Researcher: The target is 11664_t:CDS:1 from Glomeromycetes, possibly a single domain of it, and the binder is an antibody Fv.

Target sequence: MAKPVEFVDAENLAELIKDPTKEPGKDYLVVDVRDDDYVCGHIPGAINIPSHTLADEVNKLIDNYGQVPEIFFHCALSQQRGPSSARVYSETLLQKDTKTSQKIQILRGGFVQWQEKYKDDPQLVEDYDKDAWEQMEYY

Starting design: VH: QVQLVQSGAEVKKPGASVKVSCKAFGYTNTYGLFHWVRQAPGQGLEWVGWITVDNGYTRYAQKFQGRVTMTRDTSISTAYMELSRLRSDDTAVYYCARDSDDDDIPGMAYWGQGTMVTVSS VL: DIQMTQSPSSVSASVGDRVTIACQASQSIRNNVNWYQQRPGKAPQLLIYKASNLLSGVPSRFSGSGSGTDFTLTINSLQPEDFATYYCQQDRSLPRTFGGGTKLEIK

Predicted complex (target, then binder):
Amino acid sequence: MAKPVEFVDAENLAELIKDPTKEPGKDYLVVDVRDDDYVCGHIPGAINIPSHTLADEVNKLIDNYGQVPEIFFHCALSQQRGPSSARVYSETLLQKDTKTSQKIQILRGGFVQWQEKYKDDPQLVEDYDKDAWEQMEYY
Amino acid sequence: QVQLVQSGAEVKKPGASVKVSCKAFGYTNTYGLFHWVRQAPGQGLEWVGWITVDNGYTRYAQKFQGRVTMTRDTSISTAYMELSRLRSDDTAVYYCARDSDDDDIPGMAYWGQGTMVTVSS
Amino acid sequence: DIQMTQSPSSVSASVGDRVTIACQASQSIRNNVNWYQQRPGKAPQLLIYKASNLLSGVPSRFSGSGSGTDFTLTINSLQPEDFATYYCQQDRSLPRTFGGGTKLEIK
């Protein structure tokens, strides 16, 4: 059975990012799967792997980060591309028989709800463009 | 097989409210969007808004902001749209629609049968 | 709001004809266009997503093309069951908006 993939609330990830003993890429990893809507801001320390490329990138992602304790996938809303990408990742771990205790999680609300909550906190949102964001919402 | 089944037709007076339900069957994901789209007699399609299944986050078209409330009850796989302070130009068929179970397919893949709401004195 | 201008508003054609329906967005929406068919008295049905991808089960006589602001739906070799109204719809931004529709009448 593939590892379970669970939705988590933004506060859980925000606590990790603000913990000075935690380092992105080592203690946790955020994978932002937005593509042409990857504009106007993002979570600091996240890597961007557009969802349509994930199947080609997933082996490298596992090789580089498969032992990071917590991995978080998200898109704009975390209603389509985020869950799909997390599922591809979990199933590939199984296909490769990768031994890991990694938690595979989906950031509830995606970047849309993240920026609504945290846009004024530079520790939690990087490269934010308020005017451009207010004219752009995605699925 | 995904199916959306809506509540029955409603006749309302101006100033009243209406609440339309939409029950989903056969949808396997525990997330996704319920859209509401209306169509006045002889007219085109107009998006009203959406609600997320997993946490109830809503977005409405500006013209409905302040008059529409969308909710859902995940225990019975049902979404609701309530429209208040009804006017005669709210007379329309109200559709619910959902995204595909296939996360690579955007768009409203599944539609309810529609609920006719008639607003008249 | 992104306006979707659809043309023509109606068209009459014979079985076997090629029909092309146009849709223009008021600003670039990349390929974020969906096309729907609505038969009389029925709910709309998704035909095409991301401008050019046919939903499973949609006959291959339907095709979509375009990017940016200009999009088309083409029906090759029109069949009697294609008698319906067709709508484009953008999902680049909120609110989601539809074109005004094209009613296809079969002679």
């Amino acid at each position: 059975m593939a590892k379970p993939v669970e939705f988590v609330d933004a506060e859980n990830l925000a606590e990790l990012i603000k913990d000075p003993t935690k380092e992105p890429g080592k203690d946790y990893l955020v994978v932002d799967v937005r593509d042409d809507d990857y504009v106007c801001g993002h979570i600091p320390g996240a890597i961007n792997i557009p969802s349509h490329t994930l199947a080609d990138e997933v082996n490298k992602l596992i090789d580089n980060y498969g032992q990071v304790p917590e991995i978080f996938f998200h898109c704009a809303l975390s209603q389509q591309r985020g869950p799909s990408s997390a599922r591809v990742y979990s199933e590939t771990l199984l296909q490769k028989d990768t031994k890991t205790s990694q938690k595979i999680q989906i950031l509830r609300g995606g970047f849309v709800q993240w920026q609504e909550k945290y846009k004024d906190d530079p520790q939690l949102v990087e490269d934010y463009d308020k005017d451009a964001w207010e004219q752009m919402e995605y699925y | 097989q995904v199916q959306l089944v809506q509540s029955g037709a409603e006749v309302k007076k101006p100033g009243a409210s209406v609440k339309v339900s939409c029950k989903a069957f056969g949808y396997t994901n525990t997330y996704g969007l319920f859209h509401w789209v209306r169509q006045a007699p002889g007219q085109g399609l107009e998006w009203v808004g959406w609600i997320t299944v997993d946490n109830g986050y809503t977005r409405y078209a500006q013209k409905f902001q302040g008059r529409v409330t969308m909710t859902r009850d995940t225990s019975i796989s049902t979404a609701y749209m309530e429209l208040s302070r009804l006017r005669s130009d709210d007379t329309a068929v109200y559709y619910c629609a959902r995204d595909s179970d296939d996360d690579d397919i955007p768009g409203m893949a599944y539609w309810g049968q529609g609920t006719m709401v008639t607003v008249s004195s | 709001d992104i306006q979707m201008t659809q043309s023509p508003s109606s068209v009459s054609a014979s079985v076997g004809d090629r029909v092309t329906i146009a849709c223009q967005a008021s600003q670039s929406i990349r390929n974020n266009v969906n096309w729907y068919q609505q038969r009389p008295g029925k709910a709309p049905q998704l035909l095409i997503y991301k401008a050019s991808n046919l939903l499973s089960g949609v006959p291959s006589r339907f095709s979509g093309s375009g990017s940016g602001t200009d999009f088309t739906l083409t029906i090759n070799s029109l069949q009697p069951e294609d008698f319906a109204t067709y709508y484009c719809q953008q999902d680049r931004s909120l609110p989601r908006t539809f074109g005004g529709g094209t009613k296809l009448e079969i002679k």

How does this design sit on the target?

Modeller: Every structure and binding outcome here is computed rather than measured. Numbering is sequential along each chain, and binder residues carry a VH or VL label.

VH Y31, G32, T52 and D54 surround target Q79, and VH D54 also forms a salt bridge with target R108. VH Y57 lies against the target helix bearing V112, Q113 and E116, while VH R59 pairs with target E116 and E137. CDR-H3 meets target Q80, S84 and R87. On the VL side, CDR-L1 reaches target D36, and CDR-L3 covers target E137 to Y139.

Researcher: With that design as the reference, is the effect of VH L33I on affinity positive, negative or null?

Modeller: Null, as predicted, so the reference stays. In CDR-H1, leucine only grazes target Q79, whereas isoleucine rests against it. Contacts also appear elsewhere, including a hydrogen bond from the VH S100 backbone to target Q80, but they bring no clear advantage.

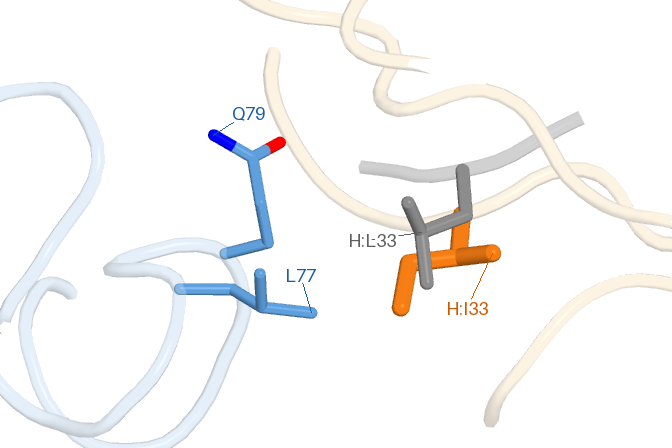
VH L33I, with the old side chain in gray, the new one in orange and target L77 and Q79 in blue. Dashes in these pictures mark polar contacts in a single prediction; the text follows the consensus of the predictions, so the two can differ.

Researcher: Does VH G32A give stronger binding than the reference?

Modeller: No, predicted binding weakens sharply. The backbone of this CDR-H1 glycine hydrogen-bonds to target Q79, and with alanine the binder cannot be placed reliably. There may be no room for a methyl group, or the loop may need a backbone shape that favors glycine. Glycine stays.

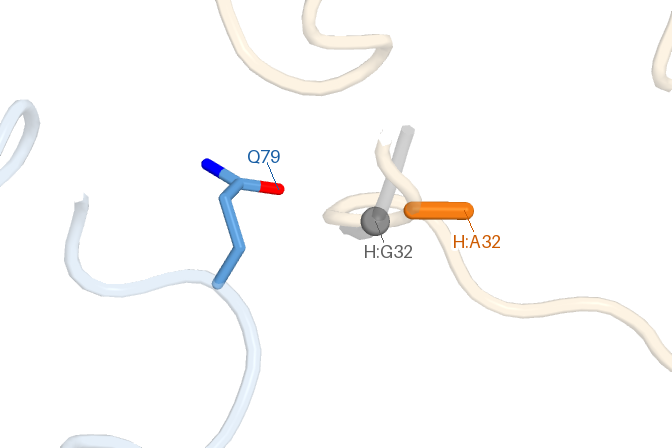
VH G32A, shown with target Q79.

Researcher: Can you tell me whether VL R92T damages the interface?

Modeller: No, binding is expected to hold, and the reference is unchanged. This CDR-L3 arginine leans on target Y138, which threonine hardly reaches. VH R59 gains contact with target Y139, perhaps compensating, although VL D1 comes near the like charge of target E137.

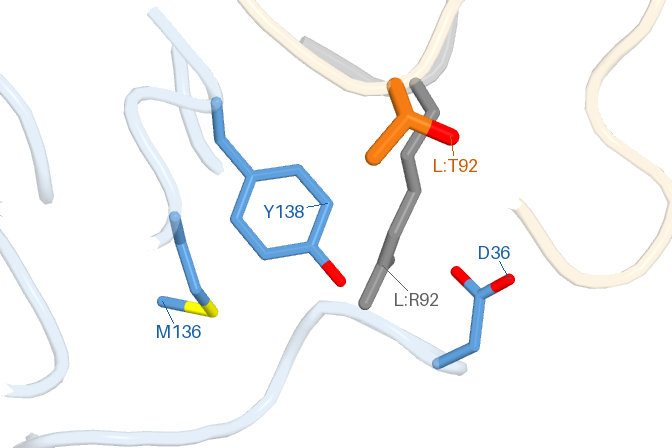
VL R92T, shown with target D36, M136 and Y138.

Researcher: Estimate whether VH Y57L improves, impairs or maintains binding.

Modeller: It likely impairs binding, according to the prediction. In CDR-H2, tyrosine covers target V112, Q113 and E116 and hydrogen-bonds to the last. Leucine merely brushes target L77, V112 and Q113, and CDR-H3 loses contacts with target Q80. A shorter side chain without a hydroxyl probably suits this partly polar helix less well, so tyrosine is kept.

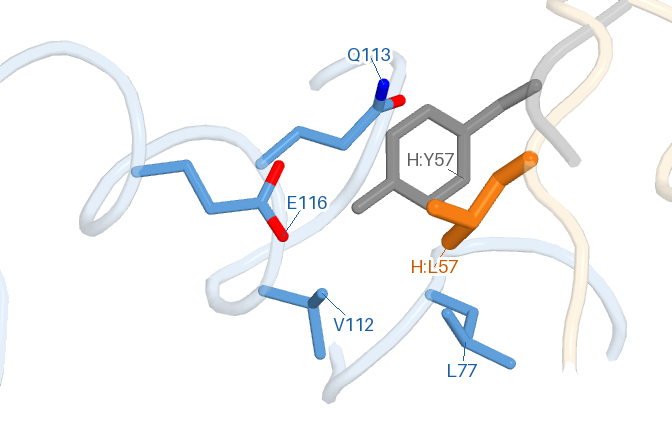
VH Y57L, shown with target L77, V112, Q113 and E116.

Researcher: What's the binding outcome of VH D103P?

Modeller: A predicted improvement, and this becomes the reference. The CDR-H3 aspartate touches target Q80, hydrogen-bonds to the backbone of target S84 and pairs with target R87. Proline instead sits against the target helix at P83, S84 and R87, while its neighbors VH D102 and D104 both form salt bridges to that arginine. The ring may hold the loop in a shape that presents these acids well, outweighing a lost hydrogen bond between the VH I105 backbone and target Q80.

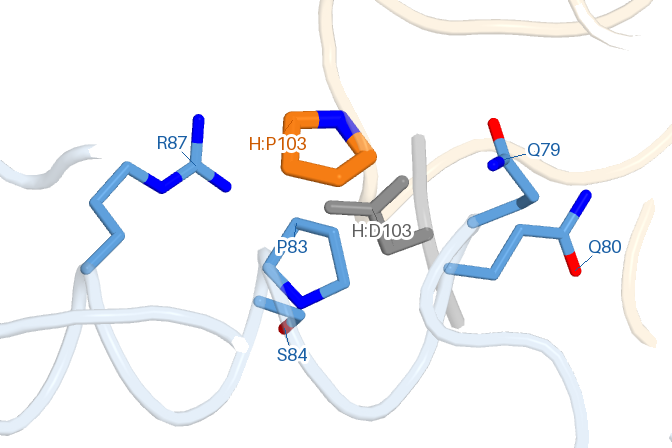
VH D103P, shown with target Q79, Q80, P83, S84 and R87.

Researcher: Is VL L94I expected to enhance or reduce affinity?

Modeller: It is expected to enhance it, and the mutation is carried forward. In the reference, this CDR-L3 leucine lies against target Y138, while isoleucine only skims target E137 and Y138, so the local contacts do not explain the gain. The effect may be indirect, since VH Y31 picks up contact with target Q79, and VL R30 with target D35.

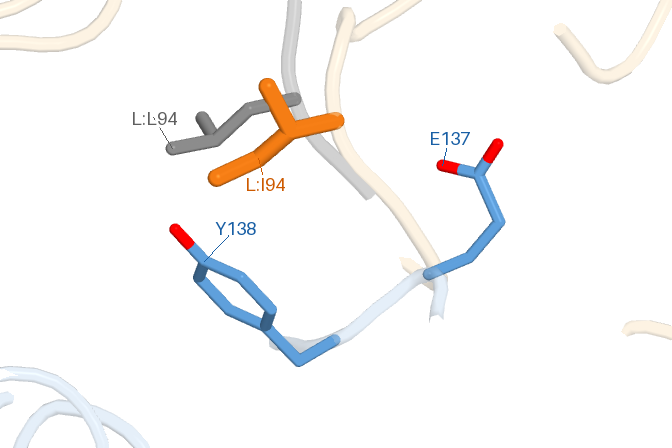
VL L94I, shown with target E137 and Y138.

Researcher: Does VH P103Q have a positive, negative or null effect on affinity?

Modeller: Negative, as modelled, so proline remains. Of proline's contacts with target P83, S84 and R87, glutamine keeps only S84, and VH D102 and D104 lose their salt bridges to target R87. Those bridges are also absent with aspartate here, which supports the idea that proline organizes the loop.

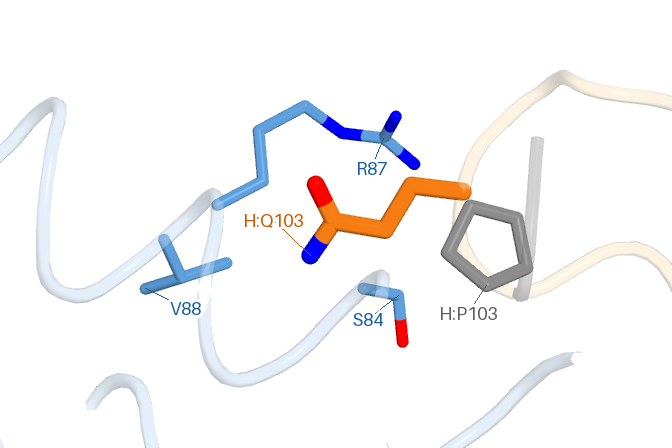
VH P103Q, with the old binder laid onto the new pose and target S84, R87 and V88 drawn.

Researcher: Does VH Y57H+R59Y bring about stronger binding than the reference?

Modeller: No, computed binding is far weaker, and neither mutation is kept. Histidine at VH 57 retains the hydrogen bond to target E116 but lies only against target Q113. Tyrosine at VH 59 trades a salt bridge with target E116 for contact with target L77. Reduced helix coverage and the lost charge pair could both matter, but this step cannot separate them.

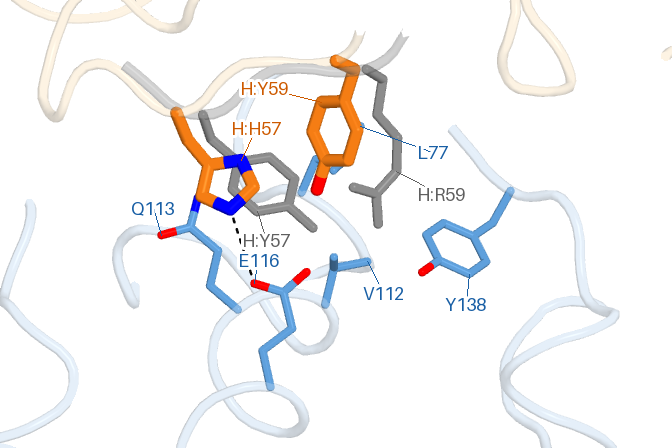
VH Y57H+R59Y, shown with target L77, V112, Q113, E116 and Y138.

Researcher: Would VH G107N damage the interface?

Modeller: Yes, binding is predicted to suffer, so glycine stays. Either residue at this CDR-H3 position scarcely meets target Q80, and VL R96 even gains a hydrogen bond to the backbone of target Y139. The contacts leave the decline unexplained, though the loop may prefer glycine's small size or flexibility.

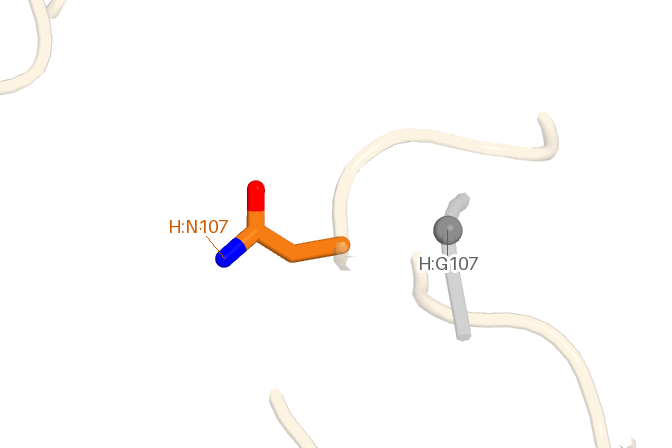
VH G107N, with no target residue close enough to be drawn.

Researcher: Would you estimate that VL P95S+R96W improves, impairs or maintains binding?

Modeller: It likely improves binding, as modelled, and both mutations join the reference. In CDR-L3, serine gives up proline's faint contact with target E137. Tryptophan settles against target Y139, where arginine only grazes target Y138 and Y139. VH L33 now meets target Y139 too, VH Y57 reaches target L77, and the VH P103 backbone hydrogen-bonds to target Q80. A broad aromatic ring plausibly suits the tyrosine, but removing proline may also reshape the loop, so the credit belongs to the pair.

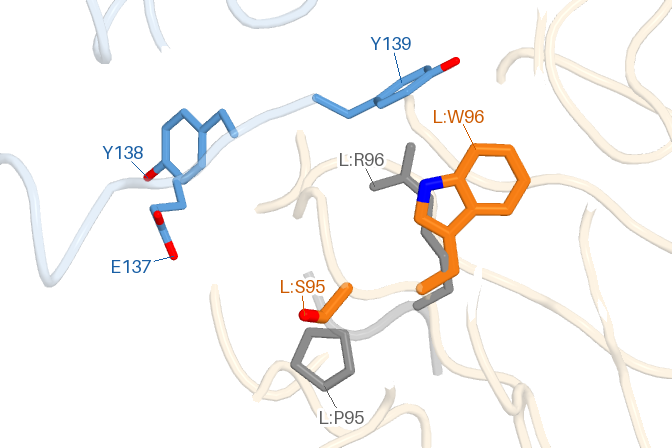
VL P95S+R96W, shown with target E137, Y138 and Y139.

Researcher: What does VH D101P do to binding?

Modeller: No meaningful shift is predicted, and the reference stands. Neither residue at this CDR-H3 position keeps a consistent contact with the target. VH P106 loses its contact with target Q80 at no evident cost.

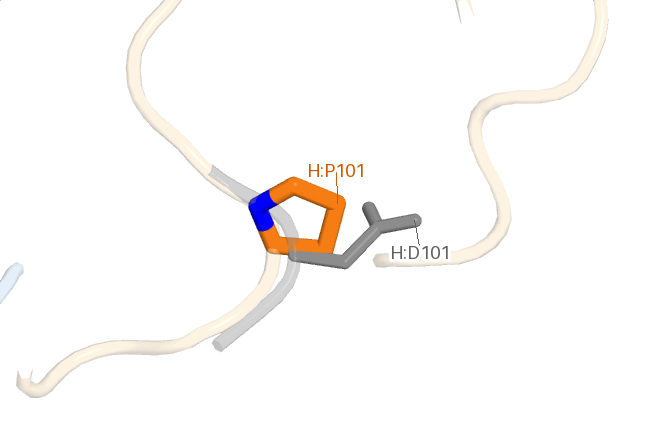
VH D101P, with no target residue near enough to appear.

Researcher: Is VL D91S+R92Y expected to be affinity-enhancing or affinity-reducing?

Modeller: It is expected to be strongly reducing, so the pair is dropped. In this reference, VL R92 forms salt bridges with target D35 and D36, rests on target Y138 and shares a backbone hydrogen bond with target Y139, despite lying near the positive target R81. Tyrosine offers just a hydrogen bond to target D36 and contact with target M136. Serine loses the light touch of VL D91 on target Y139, and VH contacts with target L77, Q80 and Y139 also go.

The lost charge pairs are a plausible cause, although the serine may contribute. The neutral VL R92T step belongs to an earlier background, where the arginine lacks those bridges.

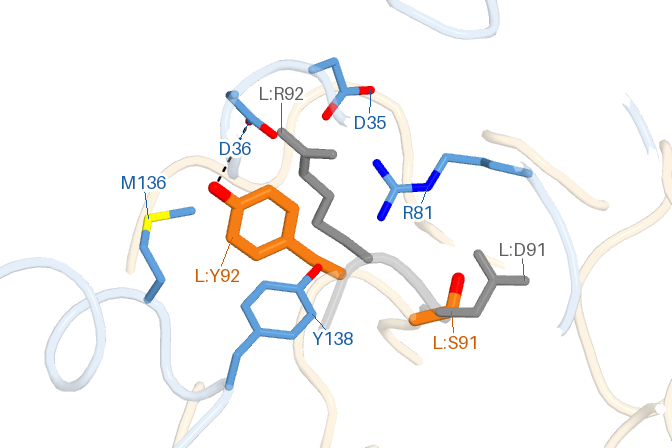
VL D91S+R92Y, shown with target D35, D36, R81, M136 and Y138.

Researcher: Is the effect of VH T52Y+D54M on affinity positive, negative or null?

Modeller: Strongly negative in the prediction, and the reference is retained. Both original CDR-H2 residues engage target Q79, and the aspartate also pairs with target R108. The variant has no dependable binding arrangement. Tyrosine may crowd the site, and methionine cannot form the salt bridge, but neither mutation is tested alone.

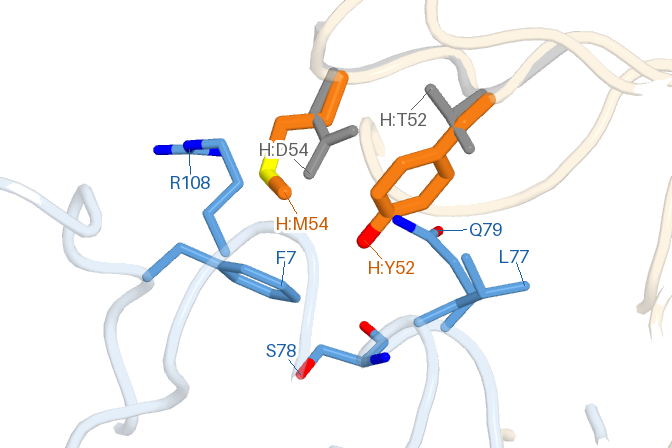
VH T52Y+D54M laid onto the earlier design's pose, with target F7, L77, S78, Q79 and R108.

Researcher: Does VH R59N strengthen binding relative to the reference?

Modeller: No, modelled binding weakens greatly, so arginine stays. Here it forms a salt bridge from CDR-H2 to target E137, whereas the asparagine variant cannot be positioned with confidence. A short, neutral side chain probably lacks the reach and charge this acidic patch calls for.

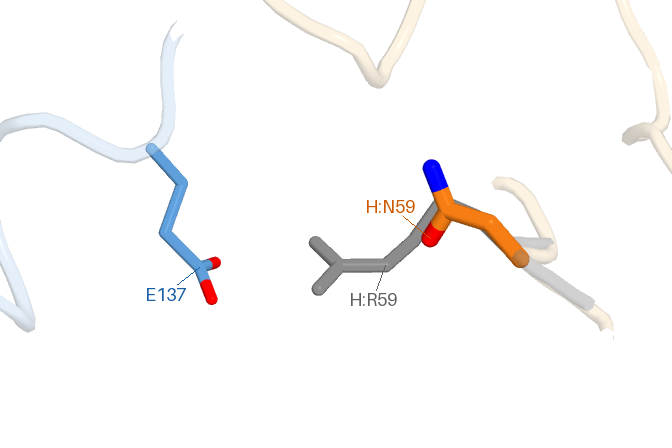
VH R59N laid onto the earlier design's pose, with target E137.

Researcher: Which design ranks highest overall?

Modeller: The one carrying VH D103P and VL L94I+P95S+R96W. Its predicted binding is far better than the start's, and its interface is modelled with confidence.

Final design: VH: QVQLVQSGAEVKKPGASVKVSCKAFGYTNTYGLFHWVRQAPGQGLEWVGWITVDNGYTRYAQKFQGRVTMTRDTSISTAYMELSRLRSDDTAVYYCARDSDDPDIPGMAYWGQGTMVTVSS VL: DIQMTQSPSSVSASVGDRVTIACQASQSIRNNVNWYQQRPGKAPQLLIYKASNLLSGVPSRFSGSGSGTDFTLTINSLQPEDFATYYCQQDRSISWTFGGGTKLEIK

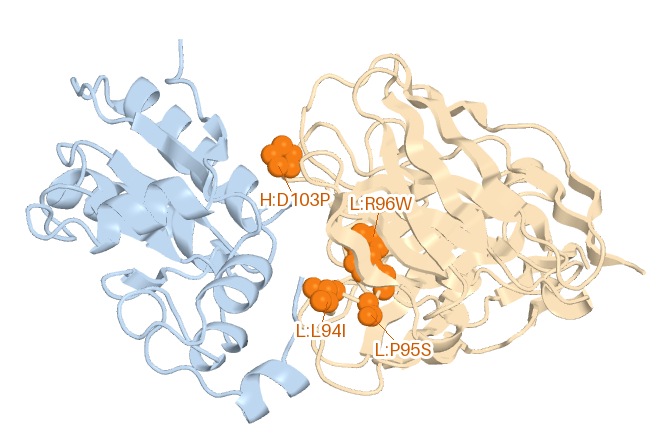
The whole final complex, with the target in pale blue, the binder in pale orange and side chains that differ from the start as orange spheres.

Researcher: What does this target want from a binder?

Modeller: Around target Q79 and R108, the predictions favor glycine at VH 32, a compact threonine at VH 52 and an acid at VH 54. They favor tyrosine at VH 57 across target V112, Q113 and E116, and a long, positive side chain at VH 59 for target E116 or E137. At target P83, S84 and R87, they prefer proline at VH 103 flanked by acids. In VL, they favor R92 facing target D35 and D36, isoleucine at 94, and S95 together with an aromatic W96 against target Y139.

They disfavor replacing the glycines at VH 32 and 107, shrinking VH Y57, enlarging VH T52 and D54 together, and giving up salt bridges when no neighbor takes them over.